Engineer: The target is a DUF302 domain-containing protein from Halobacteria.

Target sequence: MSYHNKIALDAPFDSVVAELEETLGEEGFGVLADIDIQHIFAEKLDVQRDEYRIFGACNPPLANQGIEAEIDLGTLLPCNVVVYAEDGDVIVSAVDPTELIDLTGNPELDEIATEIGERLDRVLGELESEFPAGSAT

Starting minibinder: SREAETIAIYARDLSPEYFARFLRRRAIRKPLRLQANELRDQIREIERRGTGGEAQRQVAALARQVAELERQLAAN

The two are predicted to dock like this:
């Protein structure tokens, strides 16, 4: 089982990011973090690389329910969605929350993880429907 | 607004033909997605409060509405 689900899109990077943020909001996720790895690594390491952004997405009611069931769940939060450039494609890679919560061994998280996963799957599905498919599978 | 910023990025980056298709399709799909999500939220709230004959009937009615919205999304 993979800890992520991902899609490849033949589309401009900034357009994919904009649609991702919009679609996350429609599913109840706020973006709490936006980590621009390309910029950070250029600054800290003097390294040139292609675009790589890490978005920390949070659905507050579901996150609150998760923390009530598992107080240390915050060590695995927020739900990360990564957007990166690869070989002319734009890749969107979202965490699979069911794989992540298996680390806790806490079955009270199962319904919450399933709900978050279904929402993230709808986000990726909408992006796939809006943009041409990339050359990667 | 975020929507206005998003549309501006699309206008900058997409071909005119693709942008026009994108906007028209979005105008149809976004209300359907938002409505389906609202109904899914209502179902979850009913199920969280517990189950009974009336709750089961309410969930079934809402689920039929979600299924219809999903059919419309699949067609657009």
């Amino acid at each position: 089982m993979s800890y992520h689900n991902k899609i490849a899109l033949d589309a401009p990077f900034d357009s994919v990011v904009a649609e991702l943020e919009e679609t996350l909001g429609e599913e109840g996720f706020g973006v709490l973090a936006d980590i621009d790895i390309q910029h950070i690594f250029a600054e800290k390491l003097d390294v040139q690389r292609d675009e790589y952004r890490i978005f920390g997405a949070c659905n507050p009611p579901l996150a609150n329910q998760g923390i009530e069931a598992e107080i240390d769940l915050g060590t695995l939060l927020p739900c990360n969605v990564v957007v990166y450039a690869e070989d002319g494609d734009v890749i969107v890679s979202a965490v699979d929350p069911t794989e992540l919560i298996d680390l806790t061994g806490n079955p009270e998280l199962d319904e919450i993880a399933t709900e978050i996963g279904e929402r993230l799957d709808r986000v990726l599905g909408e992006l796939e429907s809006e943009f041409p498919a990339g050359s990667a599978t | 607004s975020r929507e206005a910023e998003t549309i501006a990025i699309y206008a900058r980056d997409l071909s005119p033909e693709y942008f026009a298709r994108f906007l028209r399709r979005r105008a149809i799909r976004k209300p359907l997605r938002l409505q389906a999500n609202e109904l899914r939220d209502q179902i979850r709230e009913i199920e969280r409060r517990g189950t009974g004959g009336e709750a089961q009937r309410q969930v079934a009615a809402l689920a039929r509405q979600v299924a219809e919205l999903e059919r419309q999304l699949a067609a657009n």

Analyst: None of these binders has been made or tested, so all structures and outcomes are predictions.

Engineer: What comes of phenylalanine in place of the binder's Tyr10, which rests against the target's Ser15 and Glu19 and hydrogen-bonds to that glutamate?

Analyst: This variant ranks better and becomes the parent, the design that further substitutions build on. The ring loses its hydrogen bonds but keeps both neighbors and reaches the target's Phe131. The site probably values nonpolar packing above a hydroxyl, which is costly to remove from water.

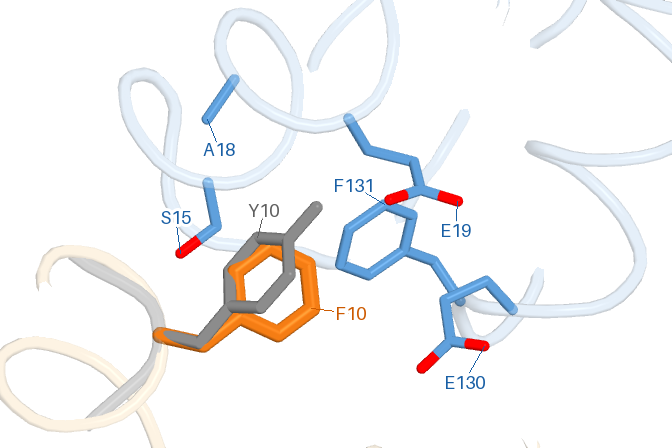
Phenylalanine (new, orange) in place of Tyr10 (old, gray), with the target's Ser15, Glu19 and Phe131 in blue. In every panel, a dashed line is a polar contact in that particular model; the description keeps to bonds found in a majority of the models.

Engineer: Take arginine in place of both Thr6 and Asn37, and tryptophan in place of Phe22. On the target, Thr6 contacts Ala18 and Glu22, Asn37 hydrogen-bonds to Glu27 and the Glu26 backbone, and Phe22 touches Glu130.

Analyst: The combination is far inferior by the score. Arg6 forms a salt bridge with the target's Glu22 and Trp22 hydrogen-bonds to its Glu19, but Arg37 only grazes the surface. Losing asparagine's hydrogen bonds may contribute, though this variant cannot apportion the blame.

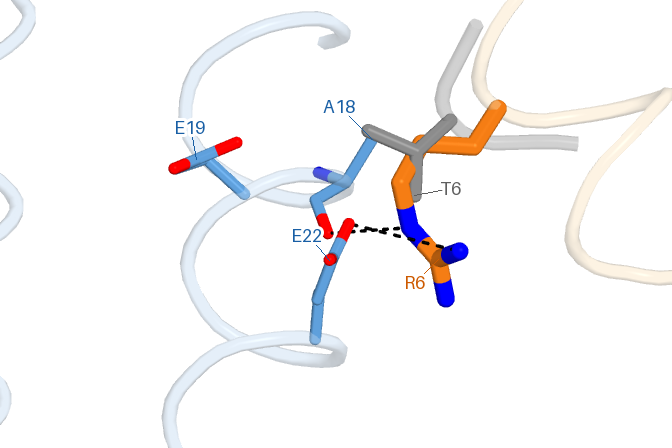
Arginine in place of Thr6, near the target's Ala18, Glu19 and Glu22.

Engineer: And arginine in place of Glu5, which has no lasting contact with the target?

Analyst: The ranking is essentially unchanged, so the parent stays. Arg5 finds no partner either, suggesting that extra positive charge alone does little, even against this acidic target.

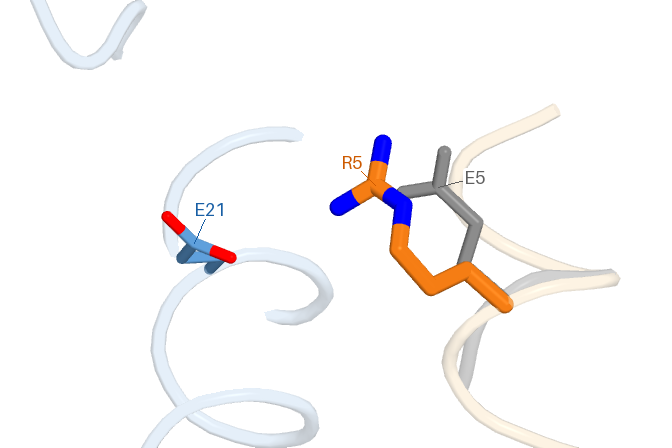
Arginine in place of Glu5, with the target's Glu21.

Engineer: What about tyrosine in place of both Glu3 and Arg26, with histidine in place of Thr6? All adjoin the target's Glu22: Glu3 as a like charge, Arg26 through a salt bridge, Thr6 through a hydrogen bond.

Analyst: It ranks about level with the parent and is not kept. The binder shifts, His6 and Tyr26 hydrogen-bond to the target's Glu19, and Tyr3 has no steady partner. The new bonds and relieved repulsion may offset the lost bridge.

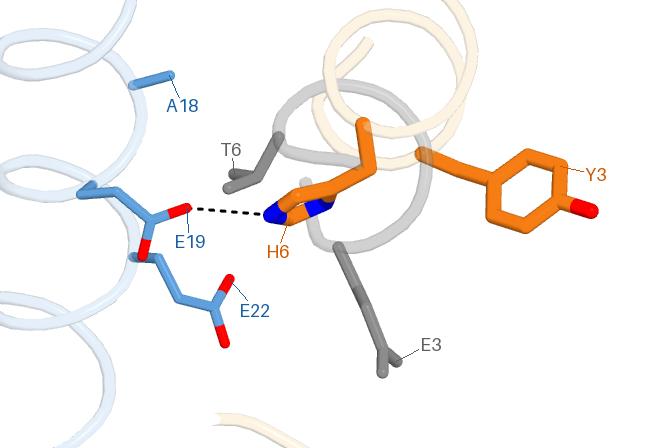
Histidine in place of Thr6 and tyrosine in place of Glu3, with the target's Glu19 and Glu22.

Engineer: Glu38, on the binder's second helix, does not engage the target. How does aspartate in its place fare?

Analyst: That gives a poorer predicted binder. Asp38 also stays clear of the target, and although contacts rearrange elsewhere, they offer no clear explanation.

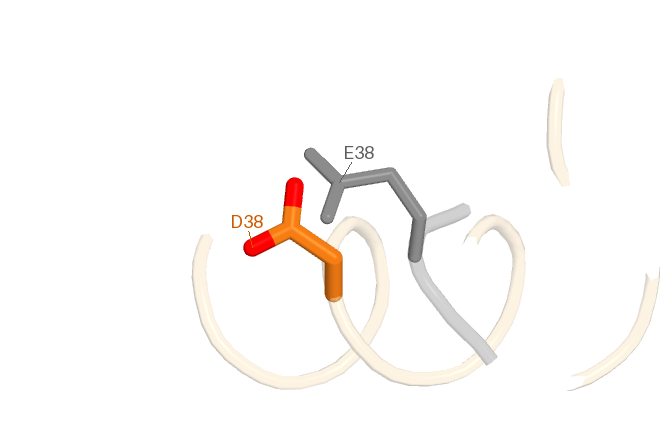
Aspartate in place of Glu38, with no target residue close enough to show.

Engineer: What of serine in place of Gly52, a binder loop residue outside the interface?

Analyst: The score hardly moves, and glycine stays. Serine likewise makes no stable target contact, which fits the lack of effect.

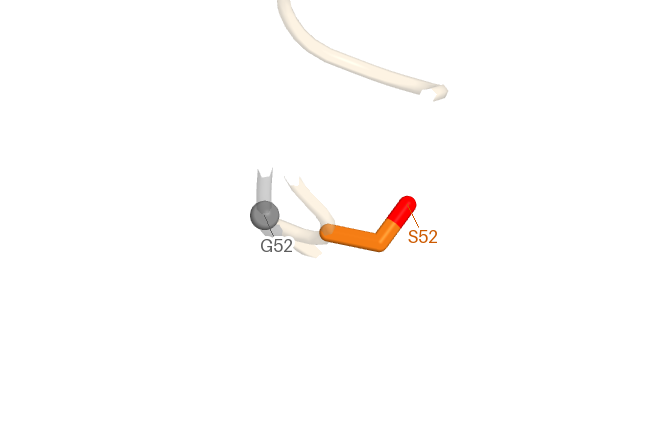
Serine in place of Gly52, with no target residue nearby.

Engineer: And phenylalanine in place of Ala27, which sits on the binder's second helix without a target partner?

Analyst: The variant is inferior by the score. The ring finds no partner either. The binder's Tyr18 gains contacts while its Arg2 and Thr6 lose some, so any effect is presumably indirect.

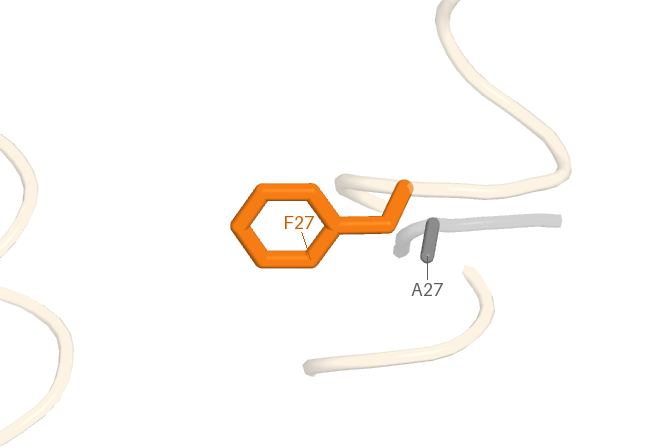
Phenylalanine in place of Ala27, with no target residue in range.

Engineer: Consider tyrosine in place of Glu3, asparagine in place of Phe10 and histidine in place of Arg33. On the target, Glu3 lies near Glu22, Phe10 touches Ser15, Glu19 and Phe131, and Arg33 bridges Glu26 and Glu126.

Analyst: This ranks far worse, and the binder cannot be placed reliably. Removing an aromatic anchor together with salt bridges is a plausible cause, but there are no trustworthy new contacts to inspect.

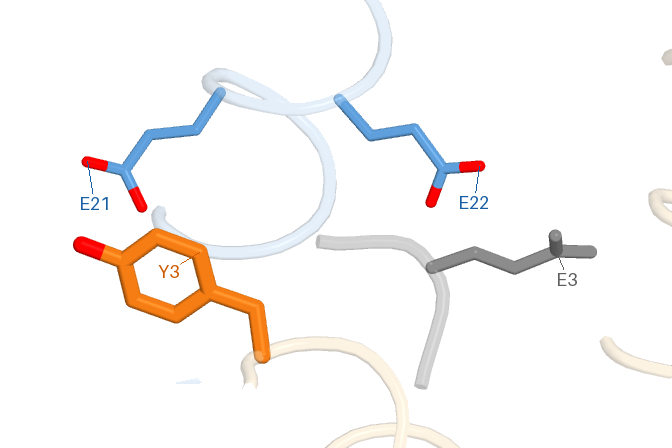
Tyrosine in place of Glu3, overlaid on the parent's pose beside the target's Glu21 and Glu22.

Engineer: How about tyrosine in place of Thr6, and lysine in place of both Arg12 and Arg21? Thr6 meets the target's Ala18 and Glu22, while the arginines pair with its Asp14 and Glu130, respectively.

Analyst: A poorer predicted binder results. Tyr6 lies against the same target residues and hydrogen-bonds to Glu19. Lys12 keeps its bridge, but Lys21 lets go of Glu130. That loss may matter, and it shows that conserving charge need not conserve a contact.

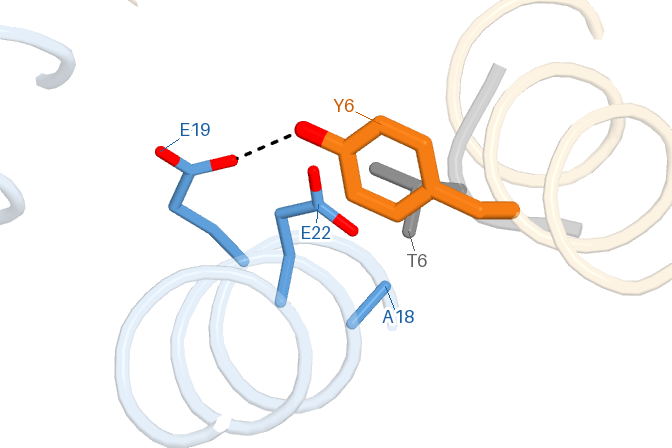
Tyrosine in place of Thr6, beside the target's Ala18, Glu19 and Glu22.

Engineer: Suppose we have valine in place of Tyr18, histidine in place of Arg21 and arginine in place of Phe22. Tyr18 leans on the target's Pro132, and the others contact its Glu130.

Analyst: By the score, that is far inferior. Arg22 bridges to Glu130, but Val18 and His21 disengage, and Phe10 loses the target's Phe131. The new charge pair apparently cannot make up for the surrounding losses.

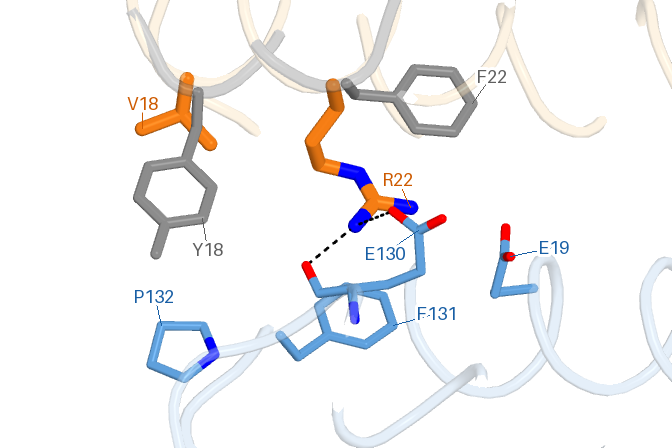
Arginine in place of Phe22 and valine in place of Tyr18, with the target's Glu130, Phe131 and Pro132.

Engineer: What does glutamine in place of Arg33 do alone? The arginine forms salt bridges with the target's Glu26 and Glu126.

Analyst: It ranks far worse. Gln33 merely brushes the target's Glu27, Arg122 and Glu126. Being shorter and neutral, it probably cannot tie together the acidic residues on separate target helices as arginine does.

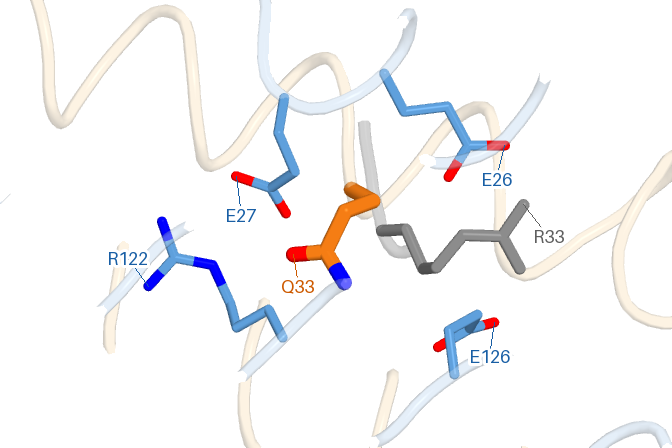
Glutamine in place of Arg33, among the target's Glu26, Glu27, Arg122 and Glu126.

Engineer: Now take tryptophan in place of both Ile9 and Arg25, and valine in place of Asp13. On the target, Ile9 touches Asp14 and Ala18, Asp13 touches Pro12, and Arg25 bonds to Ser129 and Glu130.

Analyst: This is a much poorer predicted binder, with no dependable docking arrangement. Added bulk or the loss of Arg25's salt bridge could be responsible, but their effects cannot be separated.

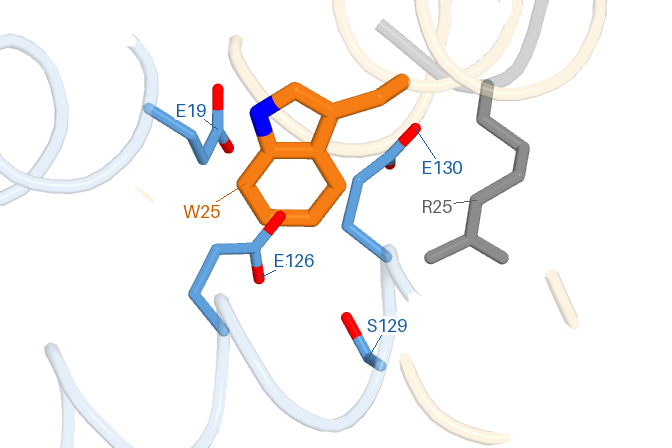
Tryptophan in place of Arg25, superimposed on the parent's pose near the target's Ser129 and Glu130.

Engineer: What about arginine in place of Thr6 by itself? Threonine rests on the target's Ala18 and hydrogen-bonds to its Glu22.

Analyst: The variant ranks worse. Arg6 keeps Ala18 and bridges to Glu22, but the binder's Arg2 and Ile9 lose contacts. The long side chain may unsettle its neighbors at a cost the salt bridge does not repay.

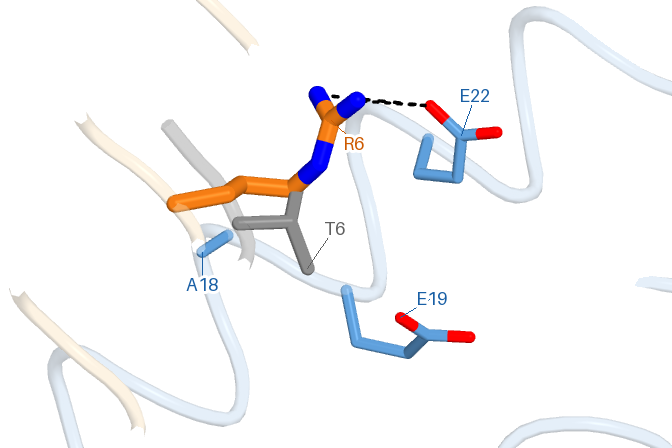
Arginine in place of Thr6, with the target's Ala18, Glu19 and Glu22.

Engineer: And proline in place of Arg2, with lysine in place of both Arg25 and Arg44? On the target, Arg2 touches Glu21 and Glu22, Arg25 holds Ser129 and Glu130, and Arg44 pairs with Glu115.

Analyst: Together they are inferior by the score. Lys44 preserves arginine's contacts, Pro2 scarcely reaches Glu22, and Lys25 retains only a hydrogen bond to the Ser129 backbone. Binder positions 21 and 25 both lose their bridges to Glu130, a likely contributor.

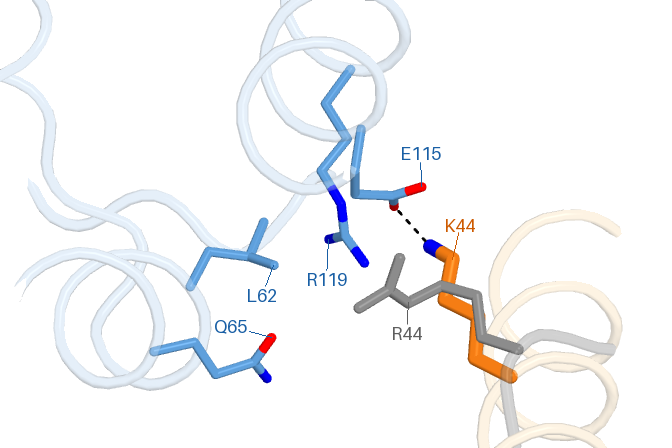
Lysine in place of Arg44, near the target's Glu115 and Arg119.

Engineer: What happens with asparagine in place of Glu3, glutamine in place of Arg21 and tyrosine in place of Arg29? Glu3 sits near the target's Glu22, and the arginines bridge to its Glu130 and Glu126, respectively.

Analyst: The ranking is far worse, and the binder's placement becomes uncertain. Stripping positive charges that face glutamates is a reasonable explanation, though no substitution is isolated.

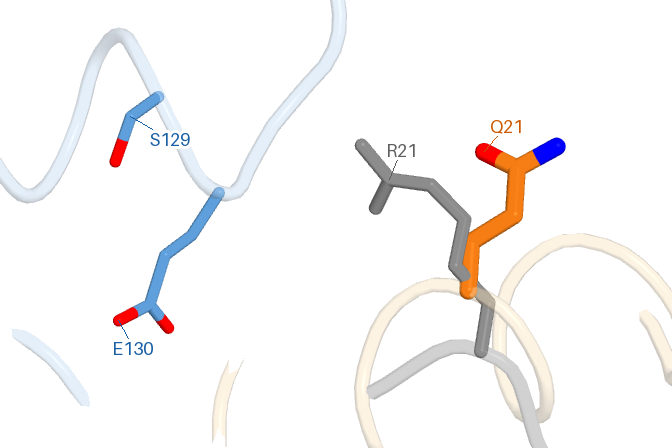
Glutamine in place of Arg21, laid onto the parent's pose beside the target's Ser129 and Glu130.

Engineer: Consider arginine in place of Glu5, threonine in place of Tyr18 and phenylalanine in place of Ala27. Only Tyr18 steadily touches the target, at Pro132.

Analyst: This variant is far superior by the score and becomes the parent. Thr18 sits against the target's Phe131 and Pro132, while Arg5 and Phe27 remain off the interface. Phe10 gains the target's Ala18 and Phe22 its Glu19, as Arg2 and Thr6 lose contacts.

The smaller threonine may let the binder settle differently. Still, it never appears alone, and singly Arg5 is neutral and Phe27 unfavorable, so the credit belongs to the combination.

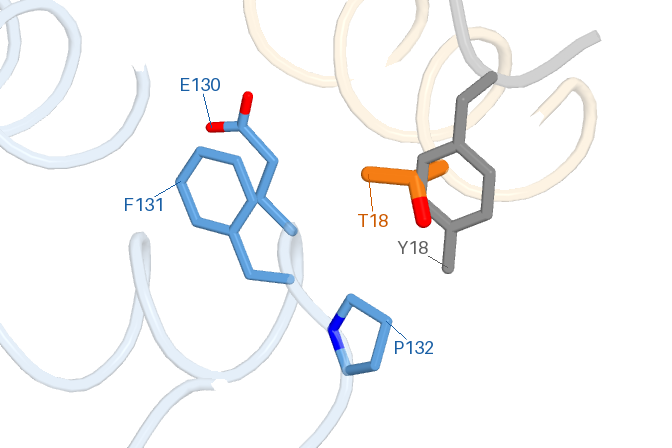
Threonine in place of Tyr18, beside the target's Glu130, Phe131 and Pro132.

Engineer: In this parent, Phe22 lies against the target's Glu19 and Glu130. How does tryptophan in its place do?

Analyst: It makes a far poorer predicted binder, for which no reliable pose emerges. The larger ring may not fit the space phenylalanine occupies, though no contacts are available to confirm that.

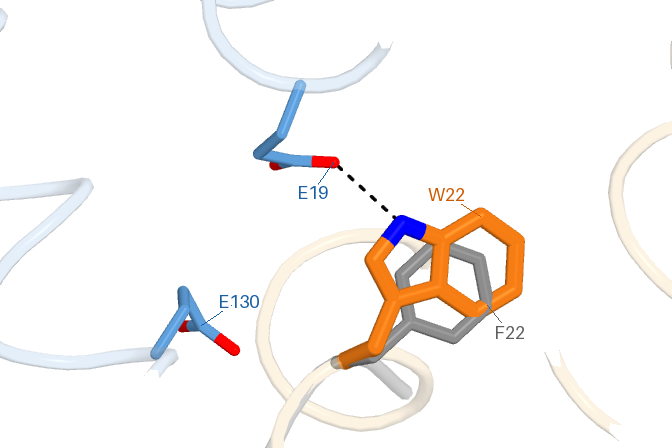
Tryptophan in place of Phe22, with the target's Glu19 and Glu130.

Engineer: And leucine in place of both Asp13 and Arg48, with valine in place of Arg29? Asp13 and Arg48 only skim the target's Pro12 and Gln65, respectively, while Arg29 bridges to its Glu126.

Analyst: That ranks far worse and leaves the binding arrangement unresolved. Losing Arg29's salt bridge is the likeliest cause, although the leucines could also contribute.

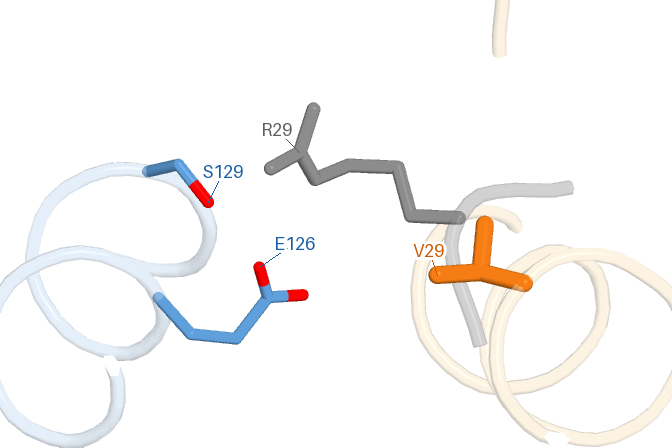
Valine in place of Arg29, near the target's Glu126 and Ser129.

Engineer: Which design is best overall?

Analyst: The one with arginine in place of Glu5, phenylalanine in place of both Tyr10 and Ala27, and threonine in place of Tyr18. It ranks far better than the start, with a confidently predicted interface.

Final sequence: SREARTIAIFARDLSPETFARFLRRRFIRKPLRLQANELRDQIREIERRGTGGEAQRQVAALARQVAELERQLAAN

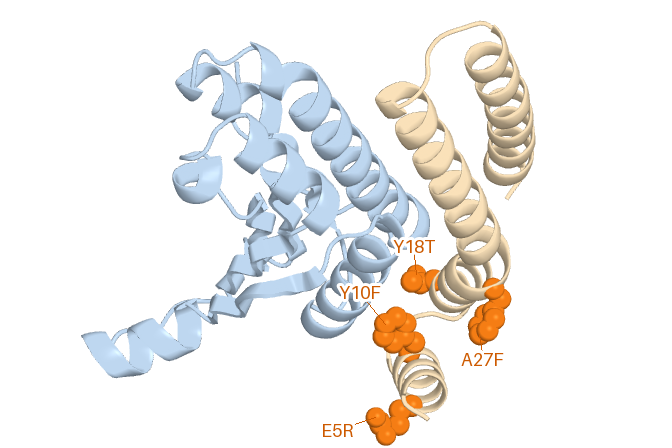
The whole final complex, with the target pale blue, the binder pale orange and side chains that differ from the start as orange spheres.

Engineer: What does this target want from a binder?

Analyst: The predictions favor long, positive side chains along the binder's second helix. Arg25, Arg26, Arg29, Lys30 and Arg33 meet an acidic surface formed by the target's Glu19, Glu22, Glu26, Glu27, Glu126 and Glu130, with the clearest evidence for Arg33. Farther along, the binder's Asn37 supplies hydrogen bonds, while Asp41 and Arg44 pair with the target's Arg119 and Glu115.

They also favor close packing around the target's Glu19 and its Glu130 to Pro132 stretch: phenylalanine at binder positions 10 and 22, and threonine at 18, at least alongside Arg5 and Phe27.

They disfavor tryptophan at binder position 22, arginine at 6, glutamine at 33, and the combinations that remove Arg21, Arg25 or Arg29. Positive charge appears useful where it reaches an acidic partner without disturbing the packing around it.